Target, peptide methionine sulfoxide reductase MsrB: MAEKVHKTEQEWKEILSSEQFQVTRKKGTERAFTGKYLDHHEKGIYGCVCCGNDLFRSETKYESGTGWPSFYEPVAAENVHTEKDTGWFMTRIEVLCSRCDAHLGHVFPDGPKPTGLRYCINSVSLAFAKPEKTGK

Starting minibinder, 85 residues: QLFLFMNREEFIEEFKKKREQFEKLYEEFAKEDDPEAKEEYNELNEMYDELLDEVEDEGDLDEFYRKYNRLLDQMYNFLKRLKNQ

The predicted pose of the binder on its target:
């Protein structure tokens, strides 16, 4: 069980960039087709930009055509959690980091096999890590 | 998976209602002189027009529902940014 991370909103504001803070702590959304991981195809792990929790593997990333990074499942079910997001235009299911409650994006039932799910995630919420190269 | 188990005719009617809601909210939230917002608004309406044409042309409803969900999400995210300016 991953240990929770608790910081005040001011503490987060001091360590995150303005855009990171607005997306992860104030539930903003990066503009479509602008995120640094949209066209990113490197092998590795996408972690939470706030707390470093592992969230998505590169192997589950796919091209959805939506303008945001898309994954068909997280690294493990317990690493994210979901909440109903009743909105004034549509209802969505919010995806959050289980360790620090960072807003990551939303999950939709219109994804590909094997899960049928599309985790639509803000690049700004993620920090990518490559697997370590083997030395000679 | 099908959205609300609507037939094609019911779905087109719901889709048109959402377009009307989108247009009304854009007019409510948009600032008077915001050419970037106007450009994005026009792009979303072009996507709507293309999708409406597809659903009227005997297309696969499951594929259409997937595109519809994606378009609504893009419209909502756009409107939220305008509202929060």
């Amino acid at each position: 069980m991953a240990e929770k991370v608790h910081k005040t909103e001011q503490e987060w504001k001091e360590i995150l960039s303005s855009e990171q803070f607005q997306v992860t702590r104030k539930k903003g959304t990066e503009r479509a087709f602008t995120g640094k991981y949209l066209d990113h195809h490197e092998k590795g792990i996408y972690g939470c930009v706030c707390c470093g929790n592992d969230l998505f593997r590169s192997e589950t990333k796919y091209e959805s055509g939506t303008g945001w990074p898309s994954f068909y499942e997280p690294v493990a079910a317990e690493n994210v959690h979901t909440e109903k997001d009743t909105g004034w235009f549509m209802t969505r299911i919010e995806v959050l980091c289980s360790r620090c409650d960072a807003h990551l994006g939303h999950v939709f039932p219109d994804g590909p096999k094997p899960t049928g799910l599309r985790y639509c995630i803000n690049s700004v919420s993620l920090a990518f890590a490559k697997p370590e190269k083997t030395g000679k | 998976q099908l959205f609300l188990f609507m037939n094609r005719e019911e779905f087109i009617e719901e889709f048109k209602k959402k377009r009307e809601q989108f247009e009304k909210l854009y007019e409510e939230f948009a600032k008077e002189d915001d050419p970037e917002a106007k450009e994005e608004y026009n792009e979303l309406n072009e996507m709507y027009d293309e999708l409406l044409d597809e659903v009227e042309d005997e297309g696969d409803l499951d594929e259409f529902y997937r595109k519809y969900n994606r378009l609504l999400d893009q419209m909502y995210n756009f409107l939220k940014r305008l509202k929060n300016q």

The site on MsrB includes a loop bearing Trp88, Phe89 and Met90, the strand residues Arg92 and Phe108, and further loops carrying Arg31 and Trp68. The binder lays helix 3 across this surface, with helix 1 beside target Trp88 and Phe89 and helix 2 reaching target Arg31. All structures and binding outcomes here are computed, not measured. Each mutant is built on and compared with the baseline, the best design so far.

Aspartate 73 to lysine, in helix 3, is a large predicted loss for binding. The aspartate forms a salt bridge with target Arg92 and rests against Phe108, whereas the mutant cannot be placed reliably. Putting a positive charge beside the arginine probably turns attraction into repulsion.

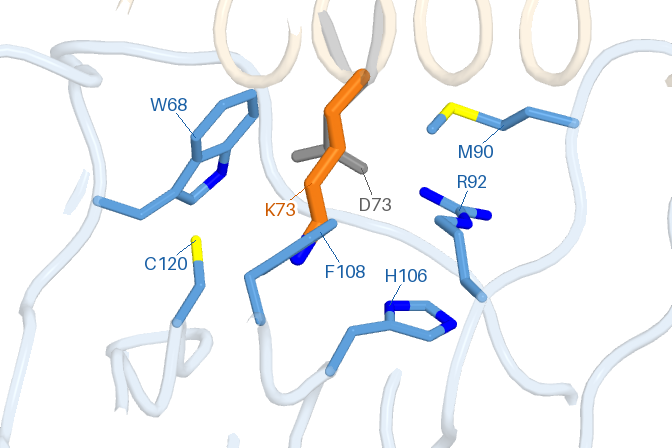
Aspartate 73 (gray) to lysine (orange), overlaid on the earlier pose, with target residues including Arg92 and Phe108 in blue. Throughout, dashed lines are the polar contacts of just the one model drawn; the text follows the consensus of the predictions, so the two can differ.

Flagging leucine 79 to methionine, in helix 3: predicted to be much looser than the baseline. The branched leucine sits against target Trp88 and Phe89. Methionine is also hydrophobic, and with no dependable model of the complex, the cause stays open.

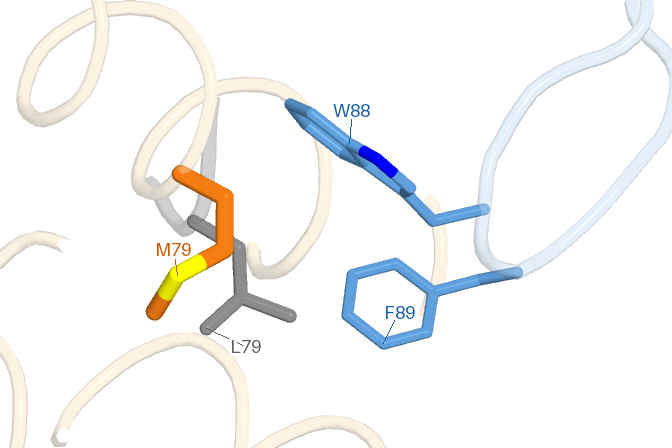
Leucine 79 to methionine, with target Trp88 and Phe89.

The computed effect of aspartate 73 to glutamine on binding is strongly detrimental. No convincing bound arrangement emerges. The longer, neutral amide cannot form the salt bridge to target Arg92, which suggests that harm here does not require charge reversal.

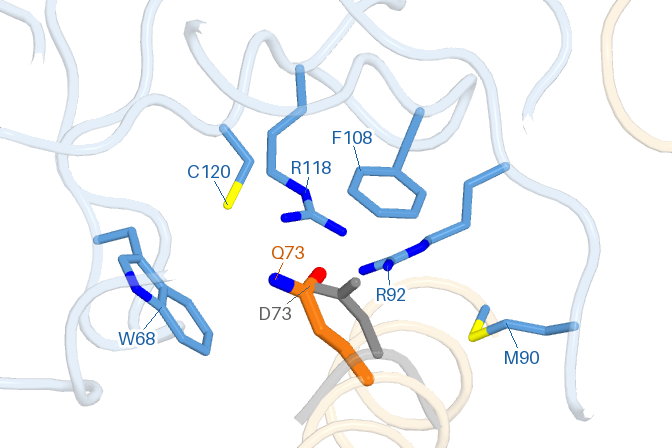
Aspartate 73 to glutamine, with target Arg92, Phe108 and Arg118.

Arginine 66 to lysine, in helix 3, is a predicted gain for binding. Both side chains are positive and both touch target Asp110, so the contacts do not explain the difference. Lys66 enters the baseline.

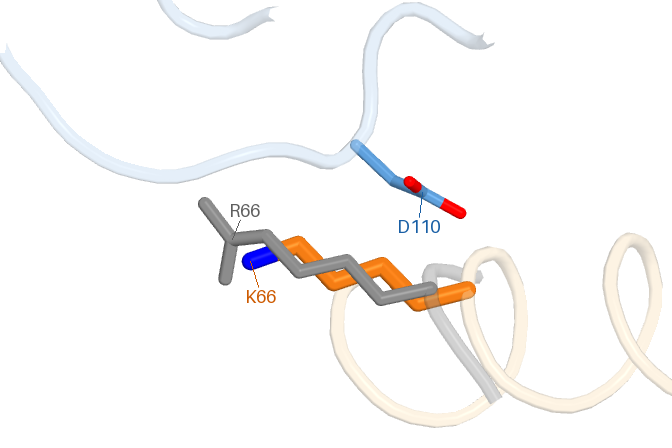
Arginine 66 to lysine, with target Asp110.

Flagging tyrosine 76 to aspartate, in helix 3: expected to bind more tightly than the baseline. The tyrosine lies across target Gly87 through Met90 and Arg92, and hydrogen-bonds to the Trp88 backbone. Aspartate covers less surface but bonds to the backbone of Trp88, Phe89 and Met90. A compact carboxylate can accept hydrogen bonds from successive backbone amides, which probably suits this loop.

Elsewhere, binder Lys18 and Gln21 lose their hydrogen bonds to the loop and Lys66 leaves target Asp110, while binder Lys80 reaches target Lys27 and binder Arg81 bonds to the backbone of target Thr29. Asp76 is carried forward.

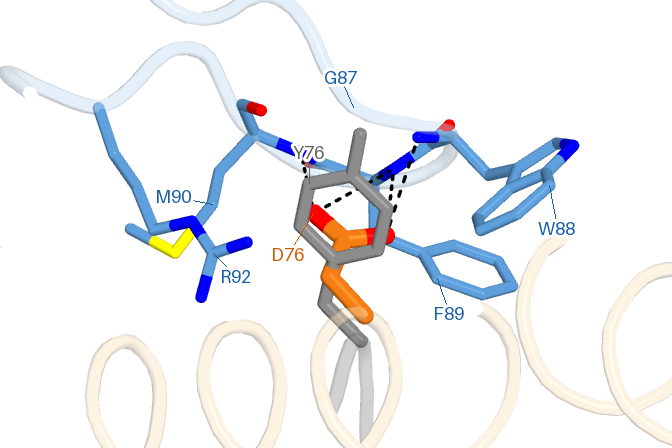
Tyrosine 76 to aspartate, with target Gly87 through Met90 and Arg92.

The modelled effect of aspartate 73 to glutamate with leucine 79 to tyrosine is detrimental to binding. The longer acid pairs with target Arg118 instead of Arg92, and the tyrosine keeps target Trp88 but loses Phe89. Reach may matter as well as charge at position 73, though either substitution could be responsible.

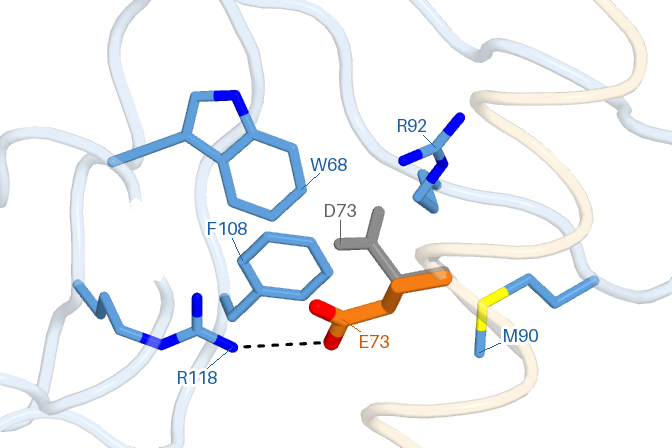
Aspartate 73 to glutamate, with target Met90, Arg92 and Arg118.

Arginine 70 to lysine with lysine 83 to methionine, both in helix 3, is a predicted loss for binding. Binder Arg70 hydrogen-bonds to the backbone of target Gly65, which the shorter lysine only grazes. Position 83 stays against target Trp88, while binder Asp73 loses target Phe108. The missing hydrogen bond is a plausible cause, but is not isolated.

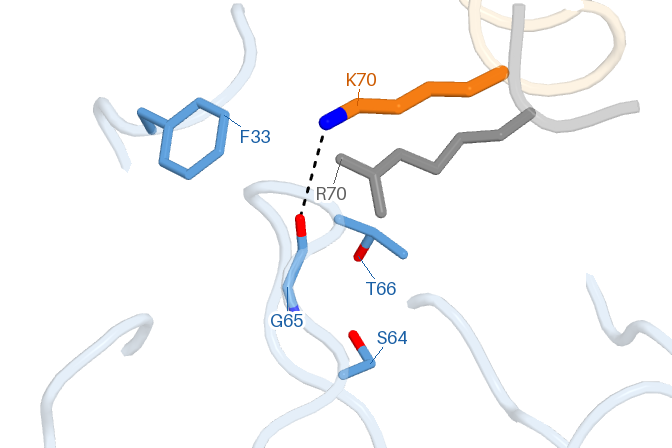
Arginine 70 to lysine, with target Ser64, Gly65 and Thr66.

Flagging aspartate 73 to asparagine with arginine 81 to serine: predicted to be looser than the baseline. Asparagine hydrogen-bonds to target Arg92 but cannot pair with its charge. The small serine, near the end of helix 3, gives up the arginine's hold on target Thr29 and Arg31. Both losses may contribute.

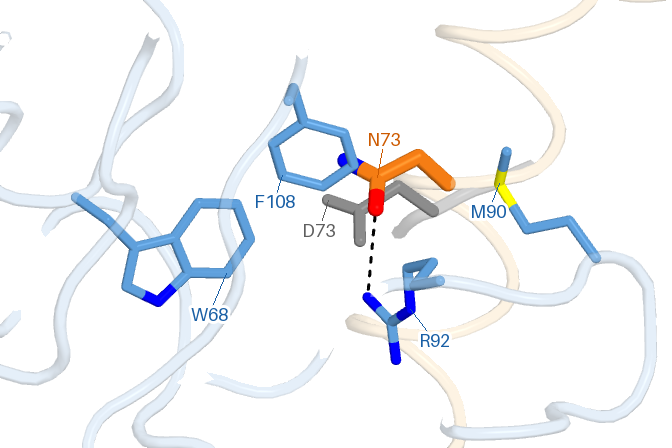
Aspartate 73 to asparagine, with target Met90, Arg92 and Phe108.

The computed effect of aspartate 76 to glycine with asparagine 77 to valine is severely detrimental to binding. The mutant's placement is uncertain. Glycine has no side chain to bond with the target loop backbone, and valine cannot replace the asparagine's hydrogen bond to target Arg92. Glycine may also destabilize helix 3.

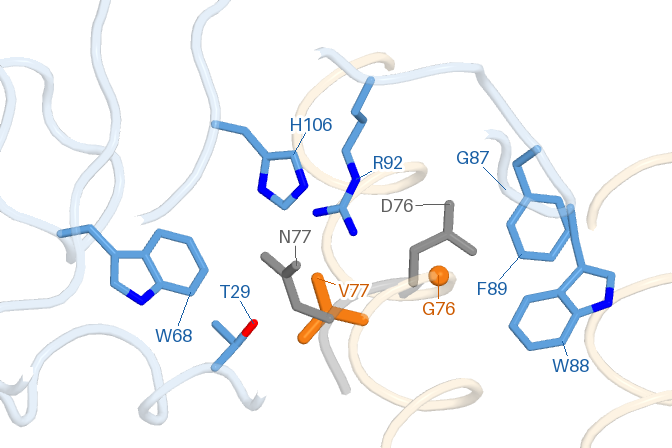
Aspartate 76 to glycine and asparagine 77 to valine, with target Thr29, Trp88, Phe89 and Arg92.

Aspartate 73 to histidine is a modelled loss for binding. The ring still touches target Arg92 and Phe108, but the salt bridge and backbone hydrogen bond with Arg92 disappear. Filling the space is apparently a poor substitute for pairing the charge.

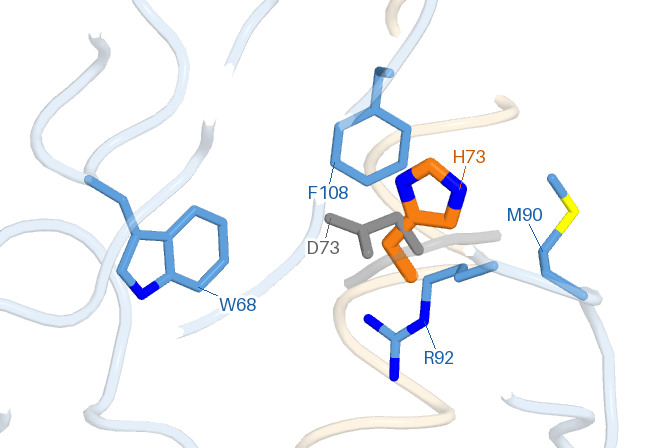
Aspartate 73 to histidine, with target Trp68, Arg92 and Phe108.

Flagging glutamate 36 to lysine with glutamate 40 to phenylalanine, in helix 2: expected to be far looser than the baseline. Binder Glu40 forms a salt bridge with target Arg31, and Glu36 brushes the same arginine. Neither replacement keeps a stable contact, which suggests that this stretch is better left acidic.

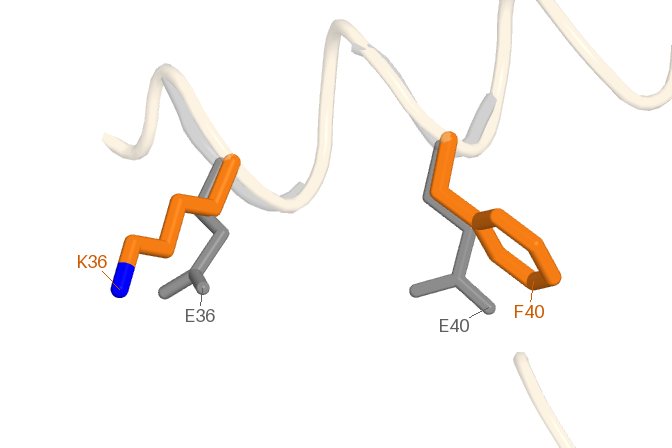
Glutamate 36 to lysine and glutamate 40 to phenylalanine, with the old binder overlaid on the new pose and no target residue near enough to draw.

The predicted effect of phenylalanine 22 to methionine with leucine 79 to methionine is favorable for binding. In helix 1, Met22 retains the contact with target Phe89, while Met79 keeps only target Trp88. Binder Leu25 now reaches Phe89, and binder Gln21 regains its hydrogen bond to the Trp88 backbone.

Met79 alone fares badly in the starting design, so its effect seems to depend on its surroundings, perhaps Met22 or Asp76. Both methionines join the baseline.

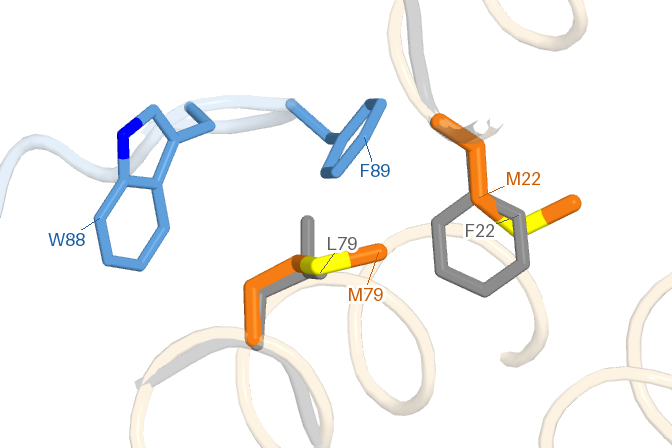
Phenylalanine 22 and leucine 79 to methionine, with target Trp88 and Phe89.

Glutamate 40 to leucine with glutamine 74 to methionine is a large computed loss for binding. There is no trustworthy complex to inspect. Leucine cannot keep the salt bridge to target Arg31, and the helix 3 substitution replaces a side chain lying against target Trp68. This mutant cannot separate the two effects.

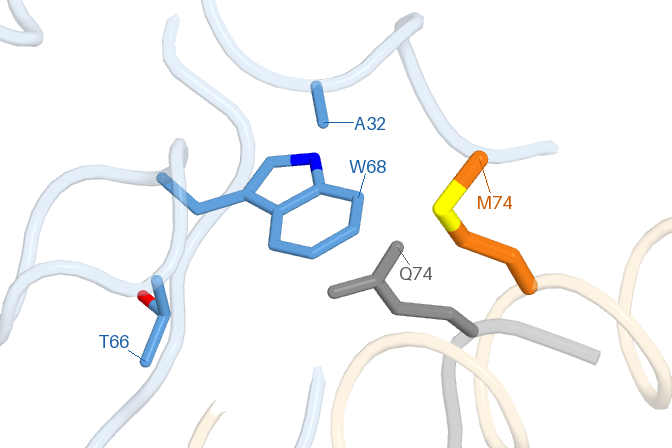
Glutamine 74 to methionine, with target Ala32, Thr66 and Trp68.

Flagging lysine 18 to alanine, in helix 1: predicted to be much looser than the baseline. Lysine lies against target Phe89, which alanine scarcely reaches. Its long hydrocarbon stem probably helps enclose the ring, and a new contact between binder Asn77 and target Trp68 does not compensate.

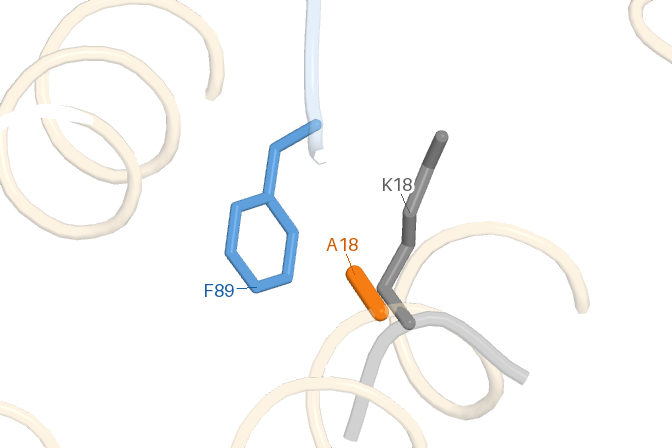
Lysine 18 to alanine, with target Phe89.

The expected effect of methionine 22 to asparagine with glutamate 43 to tyrosine is strongly detrimental to binding. The mutant finds no reliable position on the target. A short polar residue replaces a hydrophobic partner of target Phe89, and helix 2 loses an acid paired with target Arg31. Either could account for the drop.

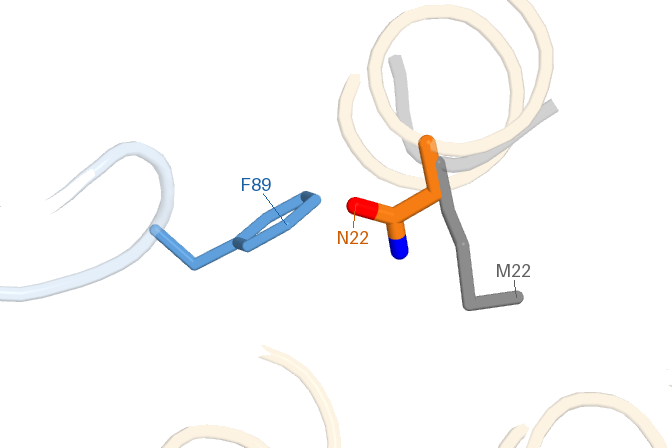
Methionine 22 to asparagine, overlaid on the earlier pose, with target Phe89.

Leucine 72 to methionine with glutamine 74 to methionine, both in helix 3, is predicted to be roughly binding-neutral. Position 72 stays against target Phe89 and Met90, while position 74 lets go of target Trp68. That contact looks dispensable, pointing to Leu40 as the likelier problem in the earlier mutant containing Met74. Neither substitution is kept.

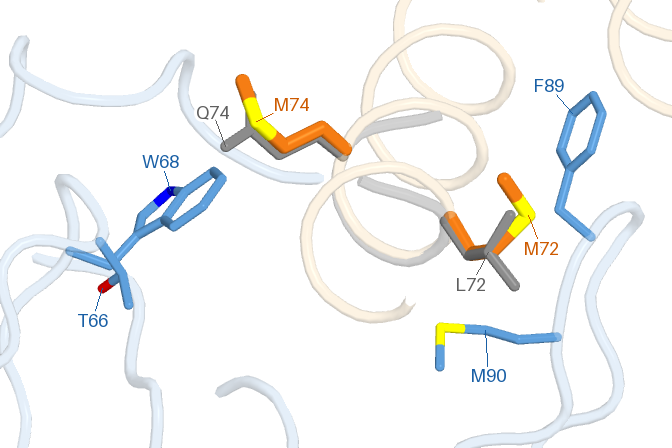
Leucine 72 and glutamine 74 to methionine, with target Trp68, Phe89 and Met90.

Flagging arginine 81 to tryptophan: modelled as far looser than the baseline. The arginine bonds to the backbone of target Thr29 and lies against Thr29 and Arg31. A bulky, rigid indole probably cannot reproduce this, though the mutant's geometry is too uncertain to confirm it.

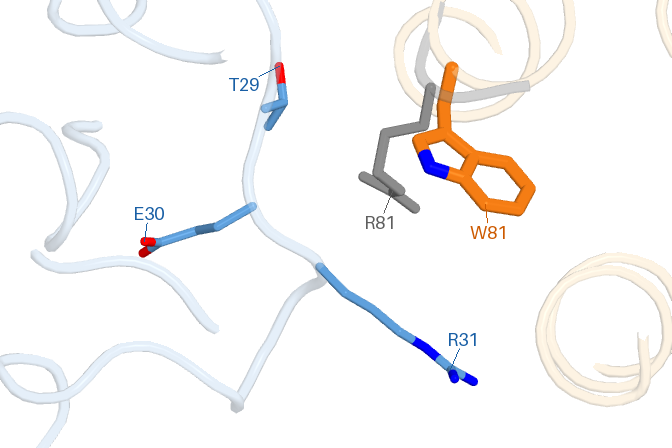
Arginine 81 to tryptophan, overlaid on the earlier pose, with target Thr29, Glu30 and Arg31.

The predicted effect of glutamine 21 to isoleucine with aspartate 73 to histidine is strongly detrimental to binding. Isoleucine still touches target Phe89 but drops the hydrogen bond to the Trp88 backbone. Histidine contacts target Trp68, His106 and Phe108 and hydrogen-bonds to Arg92, without a salt bridge. Histidine alone costs less on an earlier baseline, so the isoleucine may add to the damage.

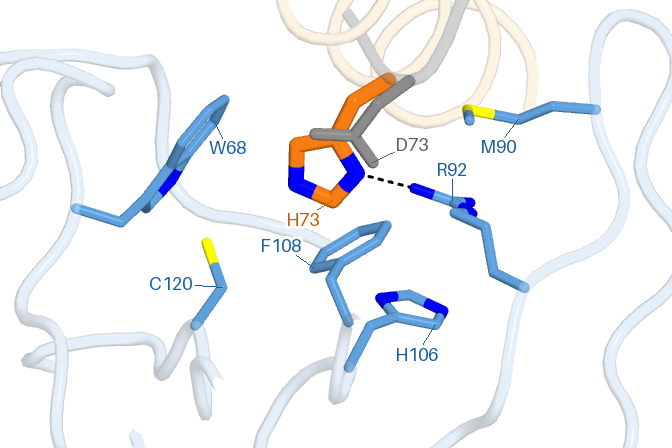
Aspartate 73 to histidine, with target Trp68, Arg92, His106 and Phe108.

The best design overall carries Met22, Lys66, Asp76 and Met79, and is predicted to bind far better than the start, with a confidently modelled interface.

Final sequence: QLFLFMNREEFIEEFKKKREQMEKLYEEFAKEDDPEAKEEYNELNEMYDELLDEVEDEGDLDEFYKKYNRLLDQMDNFMKRLKNQ

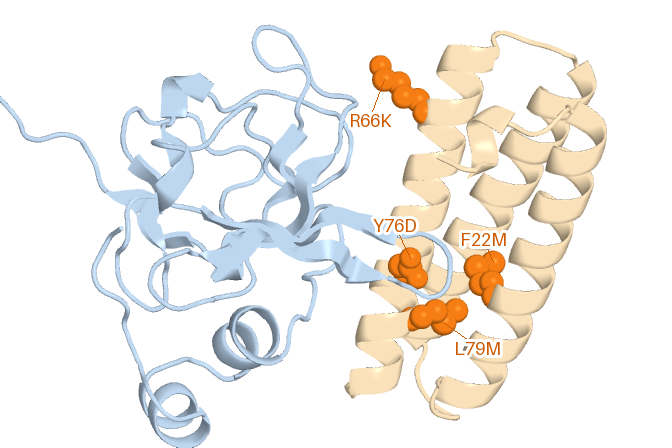
The final complex, with the target pale blue, the binder pale orange and the side chains that differ from the start as orange spheres.

The predictions favor two short acids on binder helix 3: Asp73 to pair with target Arg92, and Asp76 to bond with the backbone of target Trp88 through Met90. Around target Trp88 and Phe89, they favor side chains with ample nonpolar surface, including binder Lys18, Leu25 and the Met22 and Met79 pair. Position 72 appears to accept leucine or methionine, and lysine is preferred to arginine at 66 for no evident structural reason.

The favored designs also keep binder Glu40 and Glu43 facing target Arg31, along with hydrogen bonds from binder Gln21 to target Trp88, binder Asn77 to target Arg92, and binder Arg81 to target Thr29. Most of that evidence comes from paired substitutions. The predictions argue against replacing Asp73, trimming Lys18 to alanine, stripping the acids from helix 2, putting tryptophan at 81, or introducing Met79 alone into the starting design.